A lysine near the end of a helix stands out on this target, an NTP pyrophosphohydrolase MazG-like domain-containing protein, offering both a charged tip and a long hydrocarbon stem. Our binder is an antibody Fv, with its heavy chain (HC) and light chain (LC) each numbered sequentially.

The target sequence is: MEIDKFQKLIEEMYLKKDAKRGLSKTFMWFTEEVGELSRALRENNKEALKKEFADVLAWLFTLASLSGIKMEETIDKYTAGCPVCSRIPCACKEE

The starting binder is: VH: QVQLVQSGAEVKKPGASVKVSCKAFGYTFTNSFIHWVRQAPGQGLEWVGWIHPFSGITNYAQKFQGRVTMTRDTSISTAYMELSRLRSDDTAVYYCARGDFQIVALDIWGQGTMVTVSS VL: DIQMTQSPSSVSASVGDRVTIACRASESLVDTVNWYQQRPGKAPQLLIYADDNLYSGVPSRFSGSGSGTDFTLTINSLQPEDFATYYCQQTDDFPFTFGGGTKLEIK

Backbone model:
């Protein structure tokens, strides 16, 4: 499924609920879900981990839609390599 | 400097349609919702629905389902509300308002568009 | 639909008075009541959002309170510009219904 089509699907599913919730409460749910992902990473259960990644992804796309951000365009930052050095793999020095 | 500017007054006959425009200035049009609210003469405020300019998704009050269509043109930062099969009790001032999704309130209002339906 | 019952429908008061306007919801609400002021011939303006938060630029003599089904707008020390019609609105569920309005008149 393409990024733009997934974003539209999430909008069709949840935008009415998101419009009632507002950005601030939506962000709070997103941070809770990031916490669930963090917990799943500790538990070494791939099925649970896959579900938590999916949930975090859905909340992130919701935040983008509420903020007027096209997620398909955001990946352009990385499509030509590292956004700093333009290489794949990244050649930036670590500090 | 943030404002919504609406199209001018309209006089229509019963059975016709009207399309009201709402142009946004001074903010990013796709970062909010546009709500439509009407007010019949001497009456209170009635919520008609909203459009989300980014997605084009709409939500209408059940009373208006099948008669109202909300659209937008993001290239000119303009929202539209079209109401069809007009009847005399549709006579009202129609407002567009910005729905700030962070606070979930109508924080900026257009000046209103009077729509008069008379035979 | 969530009904918002606003009372009184009108009130007469003098400059300097304290006025309280009530709004009752048909079901319990959480942080989803807004208040608007409408002067004659003008568009409404936001005063209070999420029950009790003062919108930017609104004078501090305005305050909102309440919870559950009962909400109030209070205007302390009325000024001449406060004579207008006031509306509550719920944003808990669609349609985002308004109260019937309270007309505040000078006496």
């Amino acid at each position: 499924m393409e990024i733009d089509k997934f974003q539209k699907l999430i909008e069709e599913m949840y935008l009415k609920k998101d419009a009632k919730r507002g950005l601030s409460k939506t962000f709070m749910w997103f941070t809770e879900e990031v916490g669930e992902l963090s917990r799943a990473l500790r538990e070494n259960n791939k099925e649970a981990l896959k579900k938590e990644f999916a949930d975090v992804l859905a909340w992130l796309f919701t935040l983008a839609s509420l903020s007027g951000i096209k997620m398909e365009e955001t990946i352009d930052k990385y499509t030509a390599g590292c956004p700093v050095c333009s290489r794949i793999p990244c050649a930036c020095k670590e500090e | 400097q943030v404002q919504l500017v609406q199209s001018g007054a309209e006089v229509k006959k019963p059975g016709a349609s009207v399309k009201v425009s709402c142009k946004a200035f001074g903010y990013t049009f796709t970062n909010s919702f546009i709500h439509w609210v009407r007010q019949a003469p001497g009456q209170g405020l009635e919520w008609v629905g909203w459009i989300h300019p980014f997605s084009g998704i709409t939500n209408y009050a059940q009373k208006f389902q099948g008669r109202v269509t909300m659209t937008r043109d993001t290239s000119i930062s303009t929202a539209y509300m079209e109401l069809s099969r007009l009847r005399s009790d549709d006579t009202a001032v129609y407002y567009c308002a910005r729905g700030d999704f962070q606070i979930v309130a109508l924080d900026i209002w257009g000046q209103g568009t009077m729509v008069t339906v008379s035979s | 639909d969530i009904q918002m019952t606003q009372s009184p429908s009108s009130v007469s008061a003098s400059v300097g008075d304290r006025v309280t306007i009530a709004c009752r919801a048909s079901e319990s609400l959480v942080d989803t009541v807004n208040w608007y002021q409408q002067r004659p011939g003008k568009a409404p303006q936001l005063l209070i959002y999420a029950d009790d938060n003062l919108y930017s630029g609104v004078p501090s003599r305005f305050s909102g309170s309440g919870s559950g089904t009962d909400f109030t707008l209070t205007i302390n020390s009325l000024q001449p510009e406060d004579f207008a019609t006031y509306y509550c609105q719920q944003t808990d569920d669609f349609p985002f219904t308004f109260g019937g309005g309270t007309k505040l008149e000078i006496k």

All structures and binding effects here are model predictions, and experiments might show otherwise.

That lysine, target K20, meets the third LC loop, while the HC loops cover target residues from E11 to L23 and from S65 to K70. Each round alters the baseline, the best design so far.

HC F54 rests against target S65, G68, I69 and K70, and LC D92 grazes target K20. Does the binder attach better with F to Y at HC position 54 and D to N at LC position 92? No, it is predicted to attach far less well, and the baseline stays. No reliable pose emerges, so we cannot tell whether the added hydroxyl or the lost charge matters more.

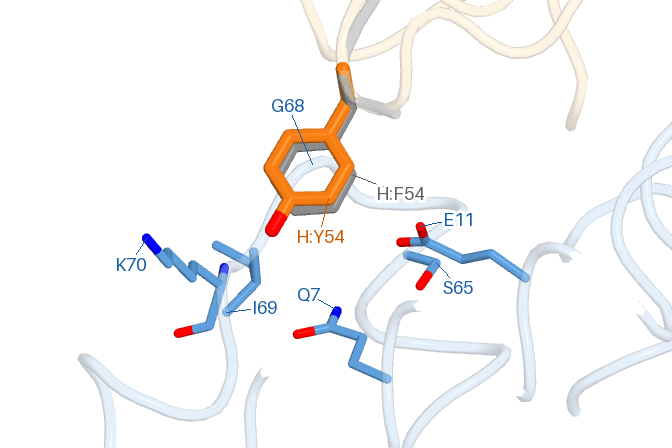
F to Y at HC position 54, old side chain gray and new orange, with target S65, G68, I69 and K70 in blue. These views use one predicted model apiece and draw its polar contacts as dashes; the text follows the consensus of the predictions, so the two can differ.

LC F94 lies against target K16 and K20. Is F to Y at this position bad news for binding? No, the prediction is good news, and this becomes the baseline. Tyrosine keeps both contacts and adds a hydrogen bond to the K16 backbone, which probably anchors the loop. Target K20 also gains packing from HC V104 and a hydrogen bond from the LC D92 backbone.

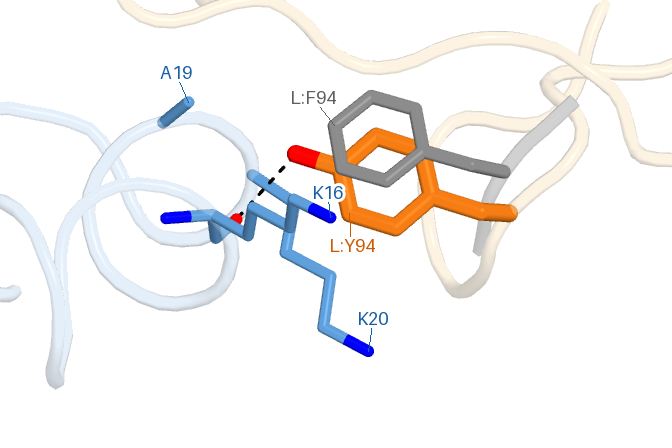
F to Y at LC position 94, with target K16, A19 and K20.

Return to HC F54 and its patch of target S65, G68, I69 and K70. Is F to H at position 54 an improvement or a regression? A predicted regression, so phenylalanine stays. Histidine reaches only G68 and K70, suggesting that a smaller, more polar ring covers this surface poorly.

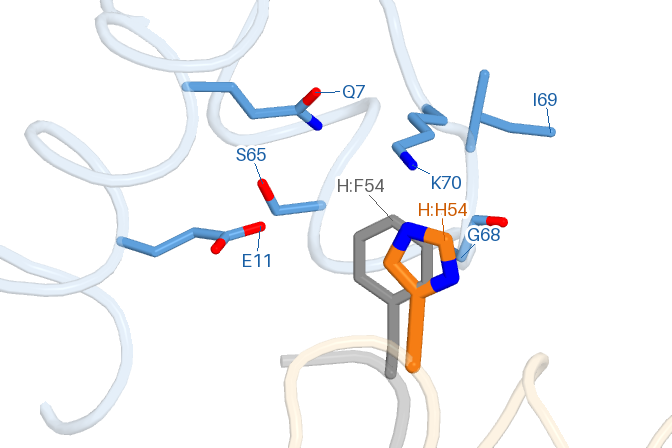
F to H at HC position 54, with target S65, G68, I69 and K70.

LC T32 has no lasting contact with the target. If the baseline acquires T to F at position 32, which way does binding move? Sharply downward in the prediction, and we discard it. The binder has no dependable placement. A bulky ring might crowd nearby loops, but the contacts offer no explanation.

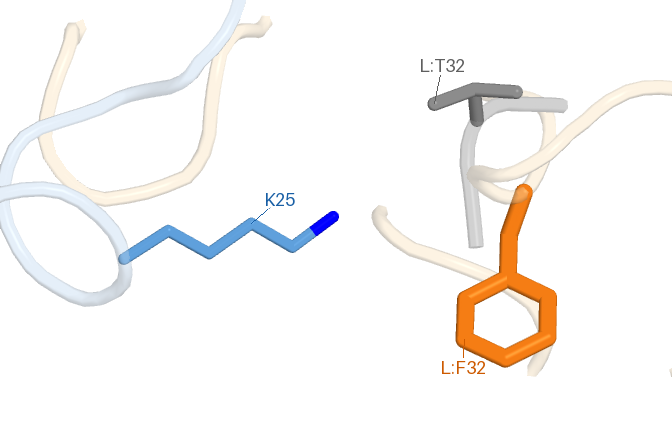
T to F at LC position 32, with target K25.

LC D93 forms a salt bridge with target K20. Does D to E at position 93 reduce binding? Yes, predicted binding falls, so aspartate stays. Glutamate only brushes K20. The charge is the same, but the extra methylene probably carries it out of position.

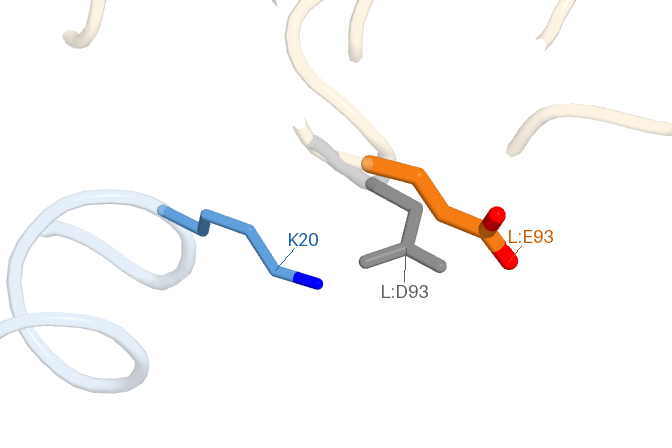
D to E at LC position 93, with target K20.

Beside that salt bridge, LC Y94 contacts target K16 and K20 and hydrogen-bonds to the K16 backbone. Is attachment better with D to E at LC position 93 plus Y to D at LC position 94? No, it is predicted to be far worse, and neither is kept. The pose becomes uncertain. Since glutamate alone costs less, replacing the ring with a small acid likely adds to the damage.

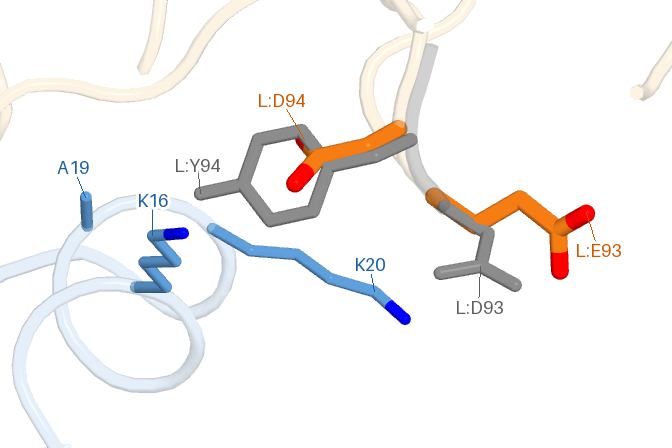
D to E at LC position 93 and Y to D at 94, with target K16, A19 and K20.

LC D31 lightly touches target K25, and LC T91 does the same to target K20. Are D to Y at position 31 and T to Y at position 91 bad news? Yes, very bad news for predicted binding, and the baseline stands. No convincing complex forms in the model. Two large rings may need more room than is available, though either could be responsible.

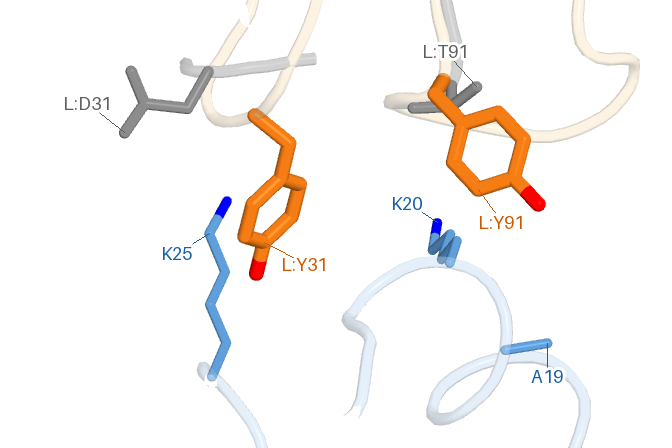
D to Y at LC position 31 and T to Y at 91, overlaid on the baseline pose with target A19, K20 and K25.

HC Q102 leans on target L23. Is Q to D at position 102 a step forward or back? Forward, the model predicts, and we keep it. Aspartate retains the L23 contact and hydrogen-bonds to both the backbone and side chain of target S24. Its short carboxylate seems well placed to accept those bonds.

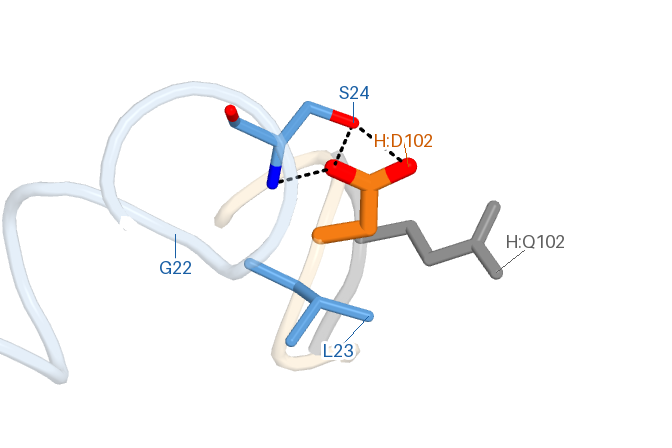
Q to D at HC position 102, with target G22, L23 and S24.

HC T30 skims target G68, part of the patch that HC F54 covers. Where does binding go with T to H at position 30 and F to D at position 54? Steeply down, by prediction, so both are dropped. No trustworthy pose remains. Losing the ring is a plausible cause, given the histidine result at 54, but position 30 may contribute.

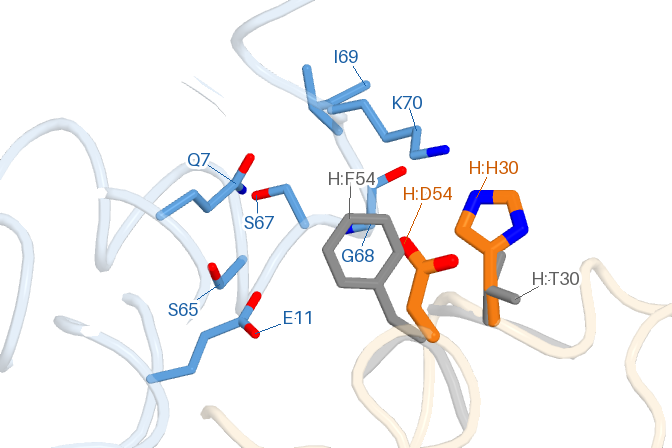
T to H at HC position 30 and F to D at 54, overlaid on the baseline pose with target S65, G68, I69 and K70.

HC I57 sits against target E11, E12 and L15, and HC V104 against target K20. Do I to Q at position 57 and V to T at position 104 weaken binding? Yes, computed binding weakens, and the baseline holds. Glutamine keeps the same neighbors, but threonine only grazes target A19 and K20, and HC D102 loses its packing on target L23. Added polarity may loosen the fit, though neither substitution is tested alone.

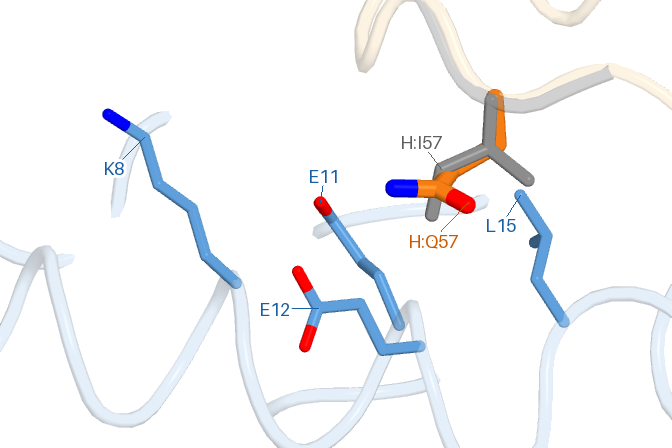
I to Q at HC position 57, with target E11, E12 and L15.

HC W50 spans target L15, K16 and A19, while HC T30 just reaches target G68. Does the binder hold on better with T to N at position 30 and W to D at position 50? No, its predicted hold is far weaker, and we keep neither. The model cannot place it reliably. Aspartate probably cannot replace tryptophan's broad face against the helix, although the paired change clouds the cause.

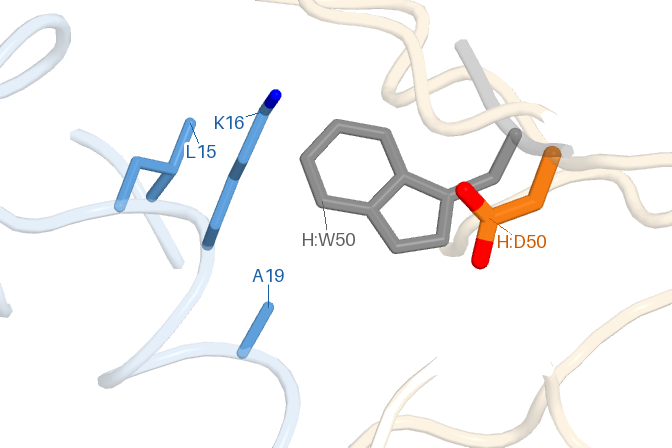
W to D at HC position 50, with target L15, K16 and A19.

HC F33 now contacts target L15, A19 and L66, and HC V104 still meets target K20. Are F to L at position 33 and V to I at position 104 bad news? No, they are good news for predicted binding, and both join the baseline. Leucine only grazes target A19, and isoleucine skims A19, K20 and G22. HC S55 gains packing on target E11 and HC F101 on target A19, while HC D102 loses its packing on target L23 and its bond to the S24 backbone. The loops may be resettling, but these mixed changes do not clearly explain the gain.

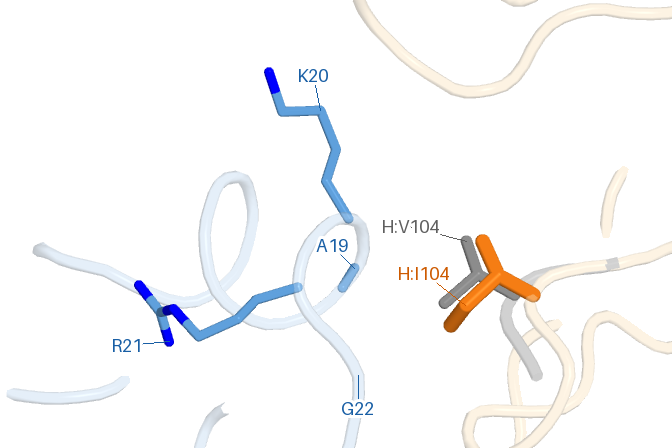
V to I at HC position 104, with target A19, K20, R21 and G22.

HC N31 brushes target L66, S67 and G68, and HC I104 brushes target A19, K20 and G22. Is N to V at position 31 with I to L at position 104 an improvement or a regression? A predicted improvement, and both carry forward. Valine touches L66 and S67 only lightly, while leucine settles against G22 and HC W50 loses its packing on target L15. Leucine's shape may suit the space beside glycine, but the credit belongs to the pair.

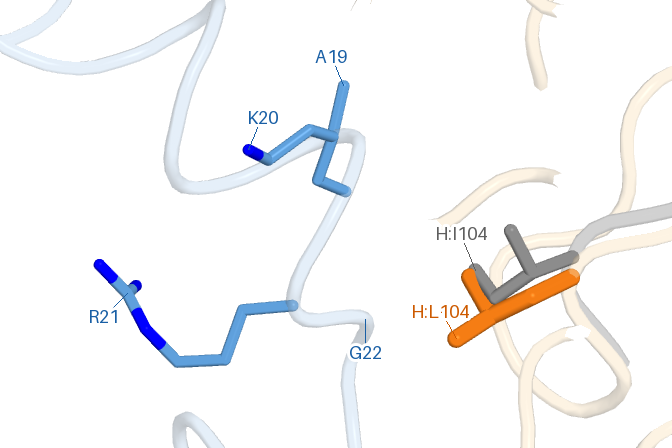
I to L at HC position 104, with target A19, K20, R21 and G22.

HC F101 nestles against target A19 and L66, and its backbone hydrogen-bonds to that of target L23. Which way would F to Y at position 101 move binding? Downward, the model expects, so phenylalanine stays. Tyrosine keeps the packing and HC L33 gains some on A19, but the backbone bond disappears. Accommodating the hydroxyl may shift the loop.

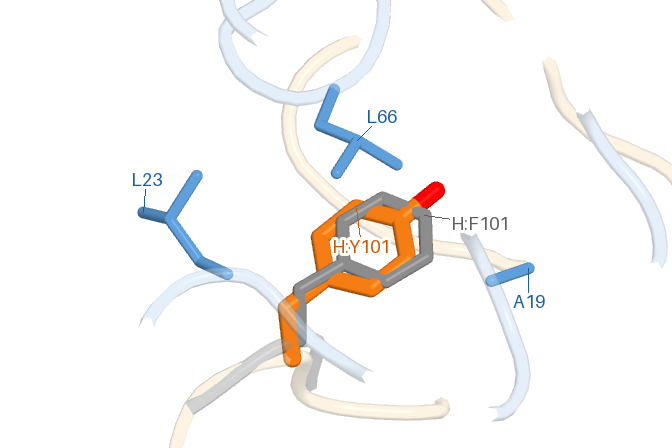
F to Y at HC position 101, with target A19, L23 and L66.

HC L104 rests on target G22, and LC Y94 engages target K16 and K20. Do L to D at HC position 104 and Y to W at LC position 94 reduce binding? Yes, predicted binding drops greatly, and both are rejected. Tryptophan keeps the K16 backbone bond and lies against target A19 and K20, which aspartate scarcely reaches. HC D102 gains a bond to target S24, but HC F101 loses its bond to target L23 and LC F96 its packing on K20. A poorly accommodated charge, an oversized ring or both could be responsible.

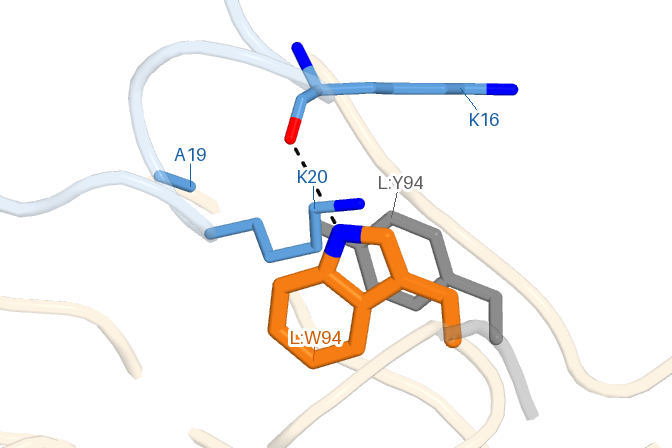
Y to W at LC position 94, with target K16, A19 and K20.

The best design overall comes from round thirteen: VH: QVQLVQSGAEVKKPGASVKVSCKAFGYTFTVSLIHWVRQAPGQGLEWVGWIHPFSGITNYAQKFQGRVTMTRDTSISTAYMELSRLRSDDTAVYYCARGDFDILALDIWGQGTMVTVSS VL: DIQMTQSPSSVSASVGDRVTIACRASESLVDTVNWYQQRPGKAPQLLIYADDNLYSGVPSRFSGSGSGTDFTLTINSLQPEDFATYYCQQTDDYPFTFGGGTKLEIK

It carries LC Y94 and HC V31, L33, D102 and L104. Its interface is modelled with confidence, and it is predicted to bind far better than the start.

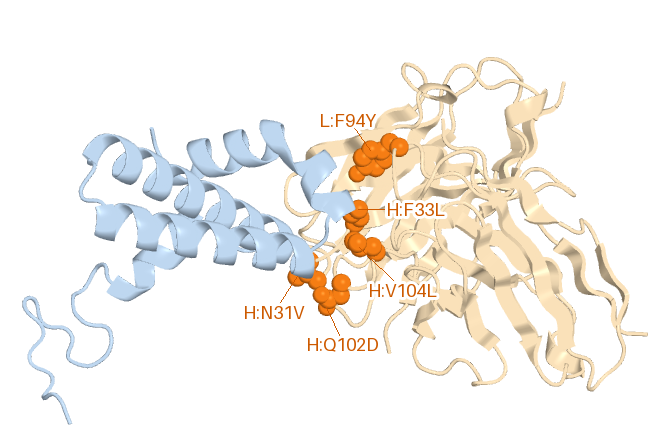
The whole final complex, target pale blue and binder pale orange, with side chains that differ from the start as orange spheres.

The predictions favor surrounding target K20 with a short acid at LC 93, a backbone bond from LC 92 and rings at LC 94 and 96, with tyrosine at 94 also bonding to the target K16 backbone. They favor phenylalanine at HC 54 for the patch around target G68, and at HC 101, where it preserves the backbone bond to target L23. Aspartate is preferred to glutamine at HC 102, although its contacts do not persist. On the evidence of paired substitutions, they also favor HC W50 and I57 along the target helix and leucine at HC 104. They argue against lengthening the acid at LC 93, adding bulky rings around LC 31, 32 and 91, and trading nonpolar packing residues for small polar or charged ones.